Designing a minibinder against ComFB

The site on the late competence development protein ComFB from Microcoleaceae posed a mixed chemical problem. A strand offered backbone groups for hydrogen bonding, but among aromatic and aliphatic side chains, with prolines and charged residues close by. A binder had to accommodate all of these on one surface.

The target sequence: MLPKLINLTLYLVIKEVDSVLEDCPKQAYQAAFSIQQWRHKLINCVLNQIPNYYTIIKDMKDLPEDPTILYRCPEEQSILKALIYKSMAEVLQQNSESISGDIVQEQSSNNY

The starting minibinder, 85 residues long: SEEEDEGNLTVRFKTKGRYVELKLKQVSEDDYEIRIRVSEDGEFDDDDVYIMRVRARPAPPVFKALKDKIEEGELSIDEVLEALN

Computed backbone of the complex, before any changes:
Amino acid sequence: MLPKLINLTLYLVIKEVDSVLEDCPKQAYQAAFSIQQWRHKLINCVLNQIPNYYTIIKDMKDLPEDPTILYRCPEEQSILKALIYKSMAEVLQQNSESISGDIVQEQSSNNY
Amino acid sequence: SEEEDEGNLTVRFKTKGRYVELKLKQVSEDDYEIRIRVSEDGEFDDDDVYIMRVRARPAPPVFKALKDKIEEGELSIDEVLEALN
Repeated sequence: MLPKLINLTLYLVIKEVDSVLEDCPKQAYQAAFSIQQWRHKLINCVLNQIPNYYTIIKDMKDLPEDPTILYRCPEEQSILKALIYKSMAEVLQQNSESISGDIVQEQSSNNY
Repeated sequence: SEEEDEGNLTVRFKTKGRYVELKLKQVSEDDYEIRIRVSEDGEFDDDDVYIMRVRARPAPPVFKALKDKIEEGELSIDEVLEALN
């Protein structure tokens, strides 16, 4: 099996964004970031604010389903979650008209 | 060609007509930097360096795997540098 070069930070951000959205009490955030365009923008916003770390693994199965073991300490996870919350607010604030329009469009389509 | 520096791993090799230097530096217990220089003529510019941050236990196998993939052409040096930009 040939080793694969993996961006660990991206893997963590994806997992934590999903976790934050599951627990988020604000339905506006859940509605906005359920749209893939805005979810990708959130992920990229977070990635651009932190150092990205890489690793090489022999098999994709070697990546843990629970990313908690990839943190050096619990504070790293808390800091990342806080950054995700902050970034969600920033993306919404800077793109409020486009996001609101996309949410309305999605809701209208789902009524059928 | 490969060579080891005092306390650091350094490799130099040629791939697709370009010269590449990779240096492994430990930053902390599990955190490393791989410093990457590329040259068209074999003379490396001290100011033109890219840094890949690596979290691994241990790092020397990750360093060798990266060197082998780039040298063999499985991983393009241009793609690596673009990812680090």

All structures and binding outcomes here came from computation, and none was measured. At the start, binder Arg53 in strand 5 paired its backbone with target Tyr54, while both binder helices leaned against the target. Every mutation below was in the binder, and each design was built on and compared with the template, meaning the best design so far.

The first design changed aspartate 30 to valine, arginine 55 to methionine and leucine 84 to methionine. Asp30, in a loop, had formed a salt bridge with target Arg72. Arg55, in strand 5, had lain against target Tyr53 and Arg72 and paired with Glu76, and Leu84, in helix 2, had touched target Tyr54. Computed binding went down. No reliable placement emerged, though losing the salt bridges may have contributed.

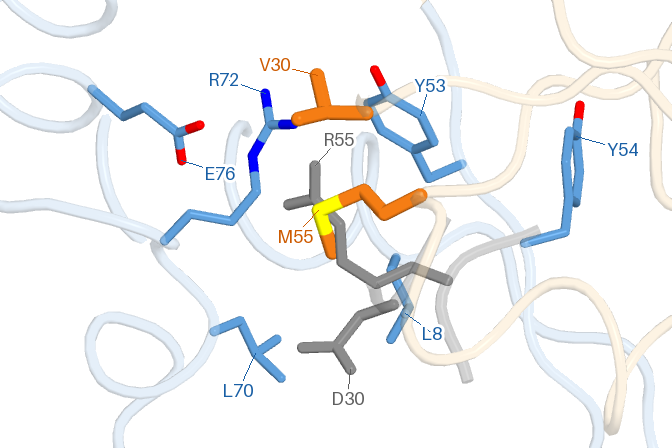
Arginine 55 to methionine and aspartate 30 to valine near target Tyr53, Arg72 and Glu76, with old side chains gray, new ones orange and target residues blue. Dashes in these pictures mark polar contacts in a single prediction; the text counts only contacts that most of the models share.

Next came arginine 53 to isoleucine and leucine 84 to valine. The arginine had rested on target Pro51 and Tyr53, the leucine on target Tyr54. The pair was predicted to impair binding. The docking was uncertain, but these shorter, branched side chains may have failed to reach their partners.

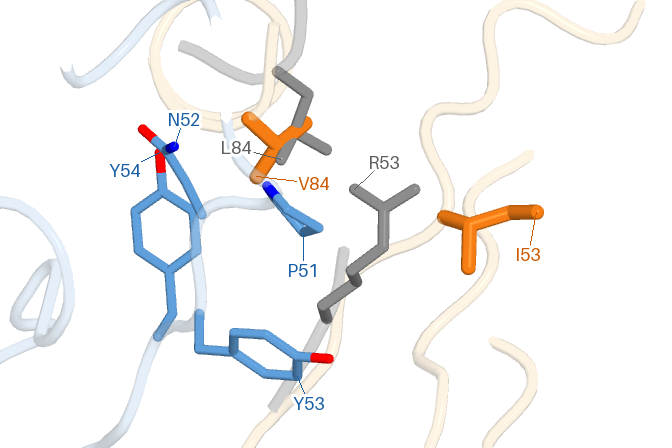
Arginine 53 to isoleucine and leucine 84 to valine, overlaid on the template's pose beside target Pro51 through Tyr54.

Threonine 15 to serine, in strand 2, was combined with alanine 83 to glutamine, in helix 2. Thr15 had made no lasting contact, and Ala83 had only grazed target Tyr54. This design scored above the template and replaced it. Gln83 lay against target Leu5 and made a backbone hydrogen bond with target Tyr54; elsewhere, binder Glu74 reached target Pro3 and binder Ala65 left target Ile56. The longer, polar glutamine seemed the likelier cause, although it was never tested alone.

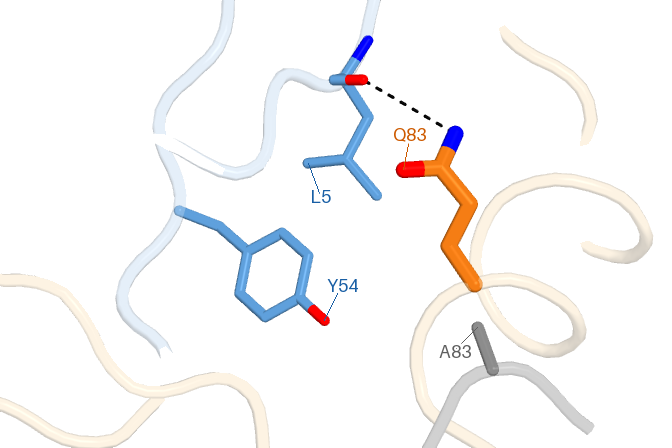
Alanine 83 to glutamine beside target Leu5 and Tyr54.

The following design changed methionine 52 to valine, valine 62 to tryptophan and glutamate 74 to methionine. Met52, in strand 5, had covered target Leu5 and Tyr54; Val62, in helix 1, had brushed target Thr55 and Ile56; and loop residue Glu74 had touched target Pro3. Computed binding fell sharply, leaving no trustworthy arrangement. Lost reach at 52 or crowding at 62 could have been responsible.

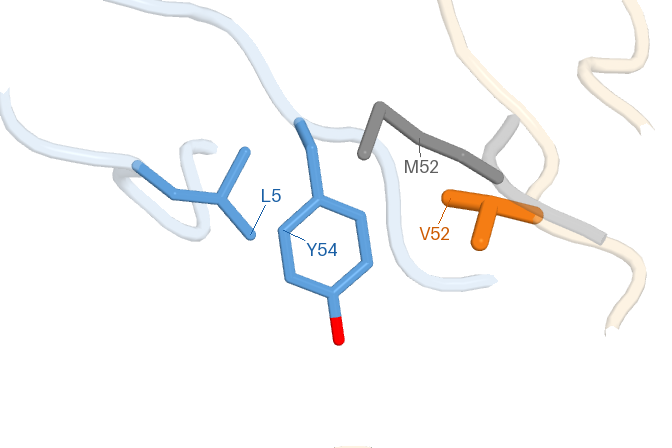
Methionine 52 to valine, overlaid on the template's pose beside target Leu5 and Tyr54.

Aspartate 30 to lysine came with leucine 66 to alanine and lysine 69 to arginine, the latter two in helix 1. The old residues had contacted target Arg72, Ile56 and Pro3, respectively. The design came out far behind in the prediction. Its placement was unresolved, but a positive charge beside target Arg72 and less hydrophobic cover for target Ile56 were both plausible costs.

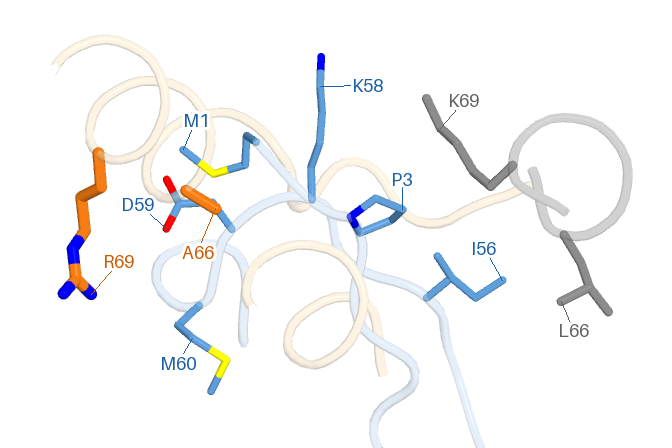
Lysine 69 to arginine and leucine 66 to alanine, overlaid on the template's pose near target Pro3, Ile56 and Lys58.

Another design changed aspartate 30 to tyrosine, arginine 55 to tyrosine and glutamate 74 to alanine. Asp30 had touched target Arg72, and Glu74 target Pro3. Arg55 had bridged to target Glu76 while lying on Tyr53 and the like-charged Arg72. The mutations were predicted to boost binding, and all were carried forward. Tyr55 settled against target Leu8 and Tyr53, Tyr30 skimmed target Arg72, Ala74 stayed on target Pro3, and binder Val62 closed onto target Ile56. Trading charge repulsion for aromatic packing may have outweighed the lost salt bridge.

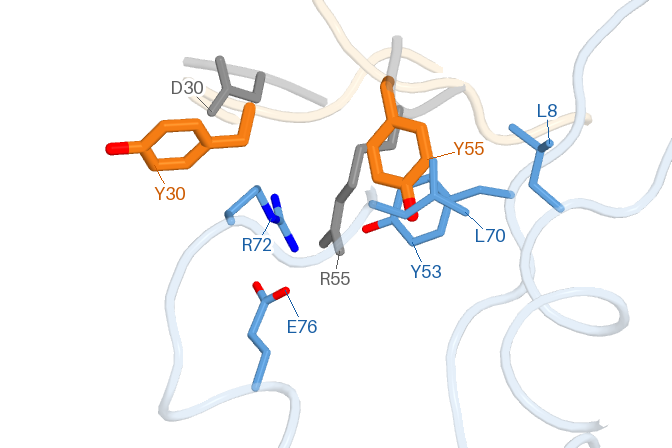
Arginine 55 to tyrosine and aspartate 30 to tyrosine near target Leu8, Tyr53, Arg72 and Glu76.

Then came tyrosine 30, methionine 52 and tyrosine 55, each to phenylalanine. Tyr30 had lightly met target Arg72, Met52 had contacted target Leu5 and Tyr54, and Tyr55 target Leu8 and Tyr53. This design scored far below the template and gave no dependable complex. A rigid ring may have fitted poorly in place of flexible methionine, or a tyrosine hydroxyl may have mattered.

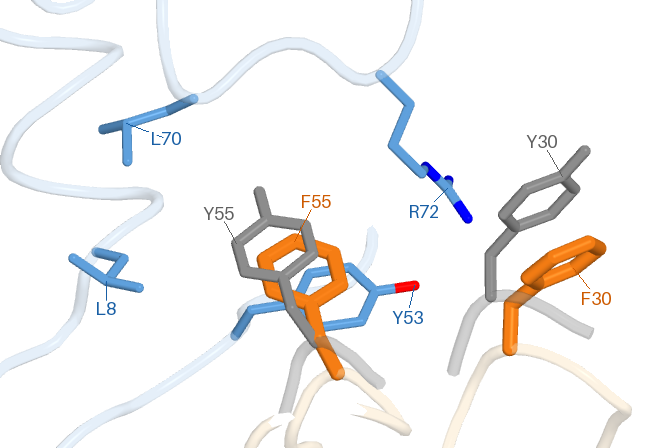
Tyrosines 55 and 30 to phenylalanine near target Leu8, Tyr53, Leu70 and Arg72.

Valine 54 to isoleucine was tried alone, at a strand 5 position in marginal contact with target Tyr53 and Tyr54. It was predicted to diminish binding greatly. There were no reliable new contacts to explain this, though even one extra carbon might have disturbed the seating of the pairing strand.

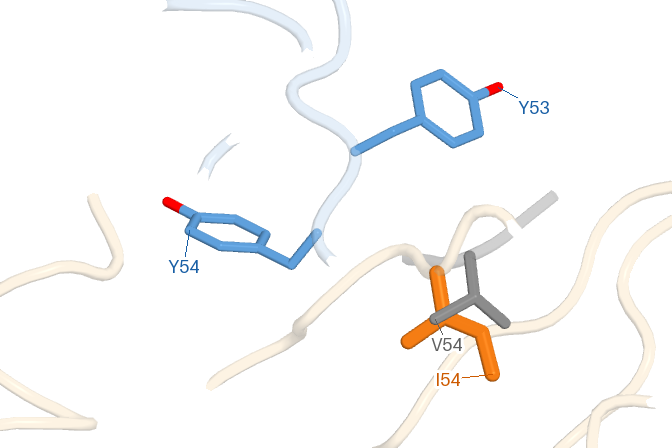
Valine 54 to isoleucine beside target Tyr53 and Tyr54.

The next design combined tyrosine 30 to leucine, alanine 74 to glutamate and leucine 84 to methionine. Tyr30 had grazed target Arg72, while Ala74 and Leu84 had rested on target Pro3 and Tyr54. Computed binding went down steeply. With the binder's position uncertain, the loss could not be assigned to any one mutation.

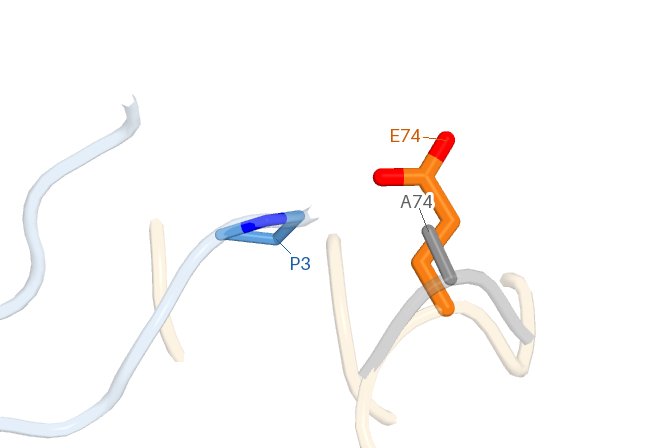
Alanine 74 to glutamate beside target Pro3.

Tyrosine 30 to phenylalanine was then made by itself, at the fringe of target Arg72. Computed binding was essentially unchanged. Phe30 kept the same glancing contact, so this hydroxyl seemed dispensable, and the loss with three phenylalanines probably involved position 52 or 55.

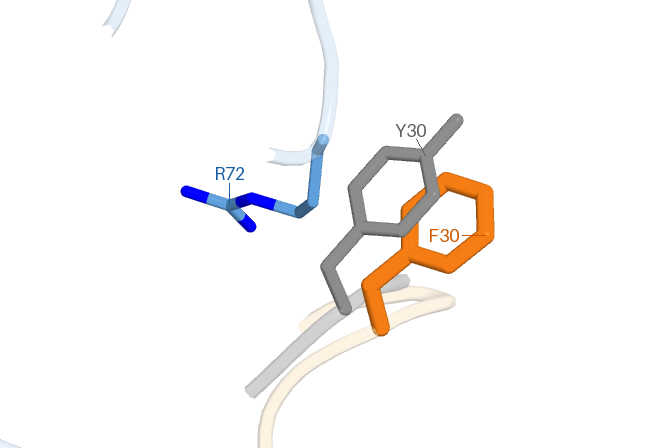
Tyrosine 30 to phenylalanine beside target Arg72.

Lysine 69 to glycine removed a side chain that had lain on target Pro3, near target Lys58. It was predicted to improve binding and entered the template. Gly69 hardly reached target Pro3, but binder Met52 gained contact with target Ile56, and binder Val62 with target Thr55. Relieving repulsion between the lysines, or simply removing bulk, may have let the binder settle closer, despite glycine's usual cost in a helix.

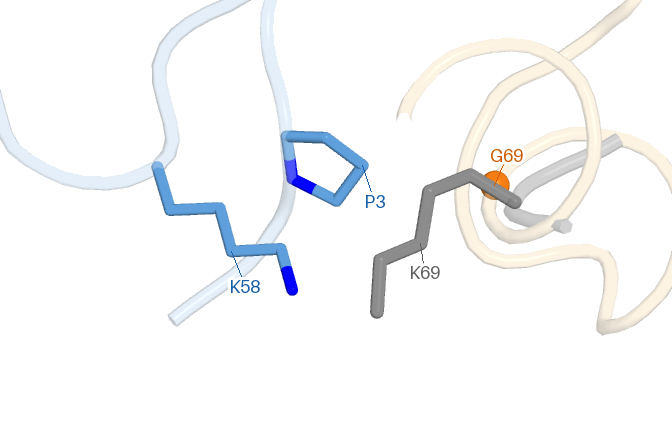
Lysine 69 to glycine near target Pro3 and Lys58.

Glutamate 29 to aspartate was paired with alanine 74 to glutamate. Loop residue Glu29 had lacked a steady partner, and Ala74 had touched target Pro3. The design scored level with the template and was not kept. Glu74 reached target Leu2 as well as Pro3, apparently to little effect.

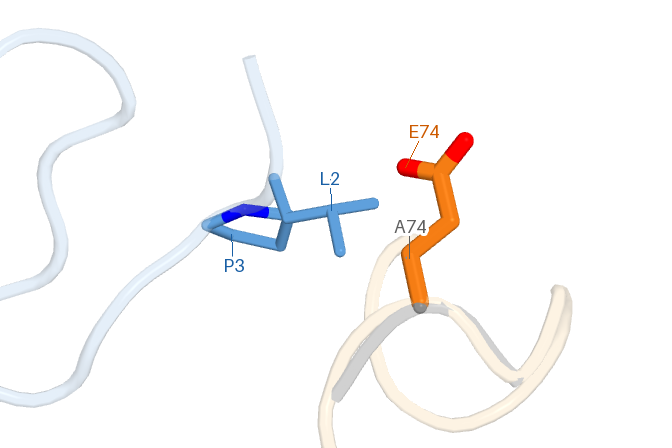
Alanine 74 to glutamate beside target Leu2 and Pro3.

Glutamine 26 to lysine, at a strand 3 position without persistent contacts, accompanied valine 62 to threonine, where the valine had met target Thr55. Computed binding held steady, and the template stayed. Thr62, similar in shape to valine, touched target Thr55 and Ile56, while binder Met52 lost target Ile56, perhaps an even exchange.

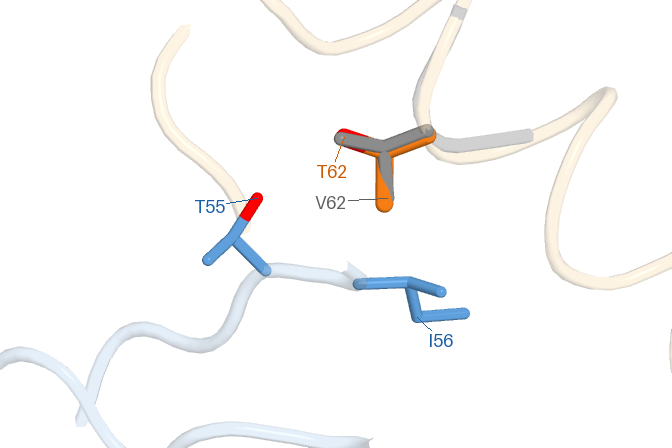
Valine 62 to threonine beside target Thr55 and Ile56.

Alanine 74 to glutamate was next made alone, at the contact with target Pro3. It came out about even in the prediction and was not adopted. Glu74 again added target Leu2. This indifference suggested that the earlier gain and loss involving these two residues at 74 had arisen from the accompanying mutations.

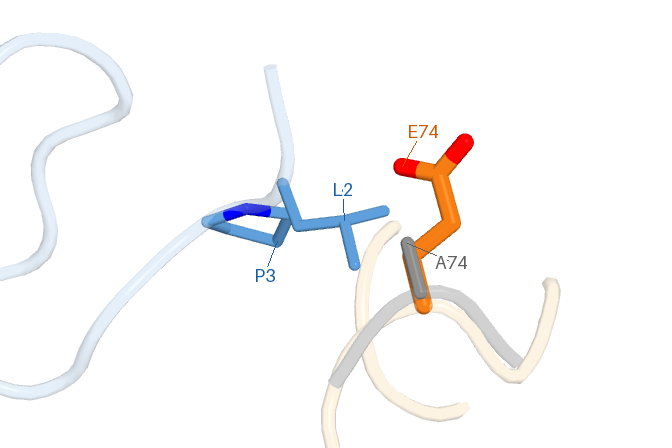
Alanine 74 to glutamate with target Leu2 and Pro3.

Leucine 66 to phenylalanine altered a helix 1 residue that had rested on target Ile56. It was predicted to impair binding. Phe66 kept that contact, but binder Met52 lost it, and binder Asp31 lost its hydrogen bond to target Tyr53. Binder Tyr55 left target Tyr53, gaining backbone hydrogen bonds with target Tyr54 and Thr55 and contact with target Ile69. The larger ring seemed to have shifted the interface at a net cost.

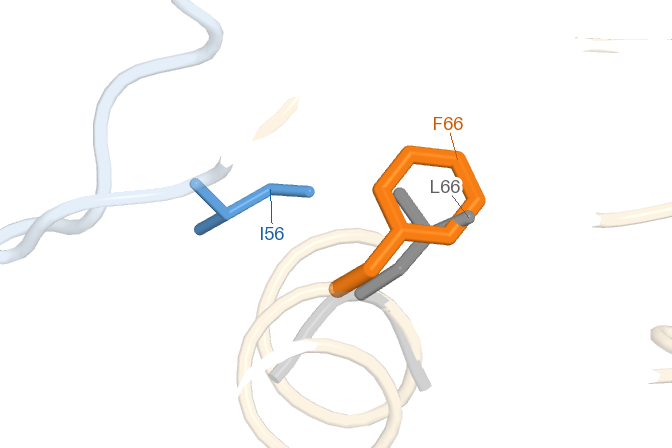
Leucine 66 to phenylalanine beside target Ile56.

Proline 58 to threonine, in helix 1, joined valine 62 to threonine and alanine 74 to glutamate. Pro58 had made no stable contact, while Val62 and Ala74 had met target Thr55 and Pro3. Computed binding scarcely moved, so the template remained. Thr62 added target Ile56, Glu74 added target Leu2, and binder Met52 left target Ile56, again apparently a neutral trade.

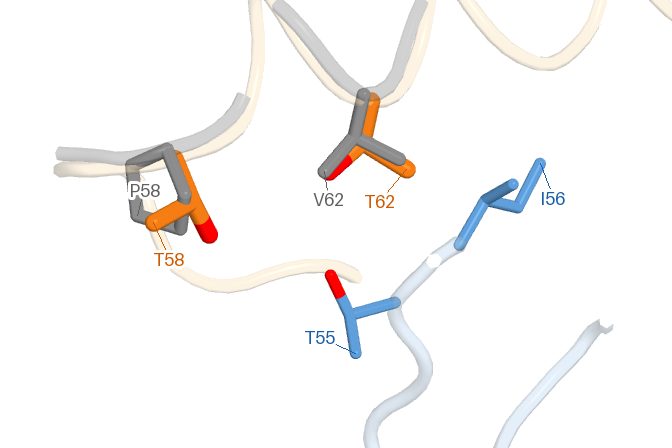
Valine 62 and proline 58, each to threonine, with target Thr55 and Ile56.

Isoleucine 70 to leucine, at a helix 1 position with no regular target partner, came with alanine 74 to glutamate, beside target Pro3. The design scored on a par with the template and was set aside. Leu70 stayed uninvolved, as suited a conservative change outside the interface, and Glu74 touched target Leu2 and Pro3.

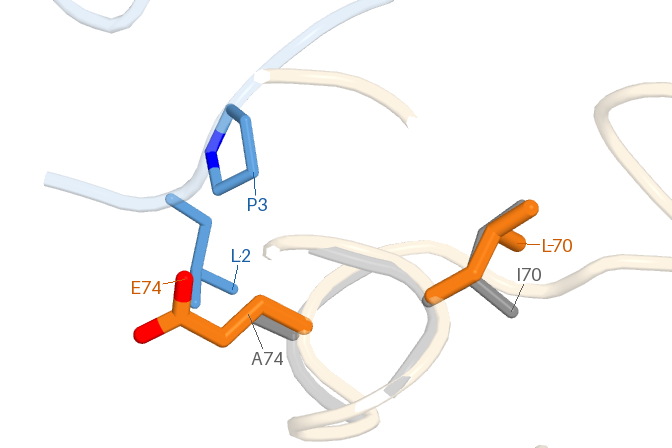
Alanine 74 to glutamate and isoleucine 70 to leucine, with target Leu2 and Pro3.

The best design overall was therefore the one that introduced Gly69, also carrying Ser15, Tyr30, Tyr55, Ala74 and Gln83. It came out far ahead of the start in the prediction, with a confidently modelled interface.

Its sequence: SEEEDEGNLTVRFKSKGRYVELKLKQVSEYDYEIRIRVSEDGEFDDDDVYIMRVYARPAPPVFKALKDGIEEGALSIDEVLEQLN

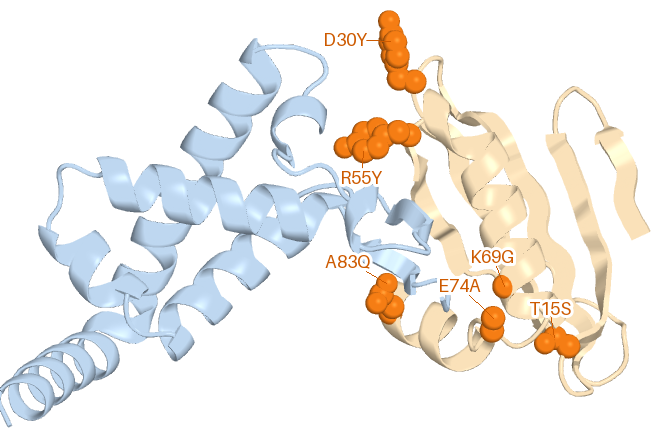
The final complex, with the target pale blue, the binder pale orange and side chains that differ from the start as orange spheres.

The predictions favored a binder strand paired with target Tyr54 and furnished with flexible, hydrophobic Met52 over target Leu5, Tyr54 and Ile56, long Arg53 along target Pro51 and Tyr53, and uncharged, aromatic Tyr55 against target Leu8 and Tyr53. Around it, they favored binder Gln83 hydrogen bonding and Leu84 packing at target Tyr54, and leucine at 66 on target Ile56, although several of these preferences rested on combined mutations. Binder Asp31, never mutated, supplied an acidic partner for target Tyr53 and Arg72. Glycine was preferred at 69, while 30 accepted tyrosine or phenylalanine, 62 valine or threonine, and 74 alanine or glutamate. The predictions argued against extra bulk at binder positions 54 and 66 and, more tentatively, against positive charge facing target Arg72 or Lys58.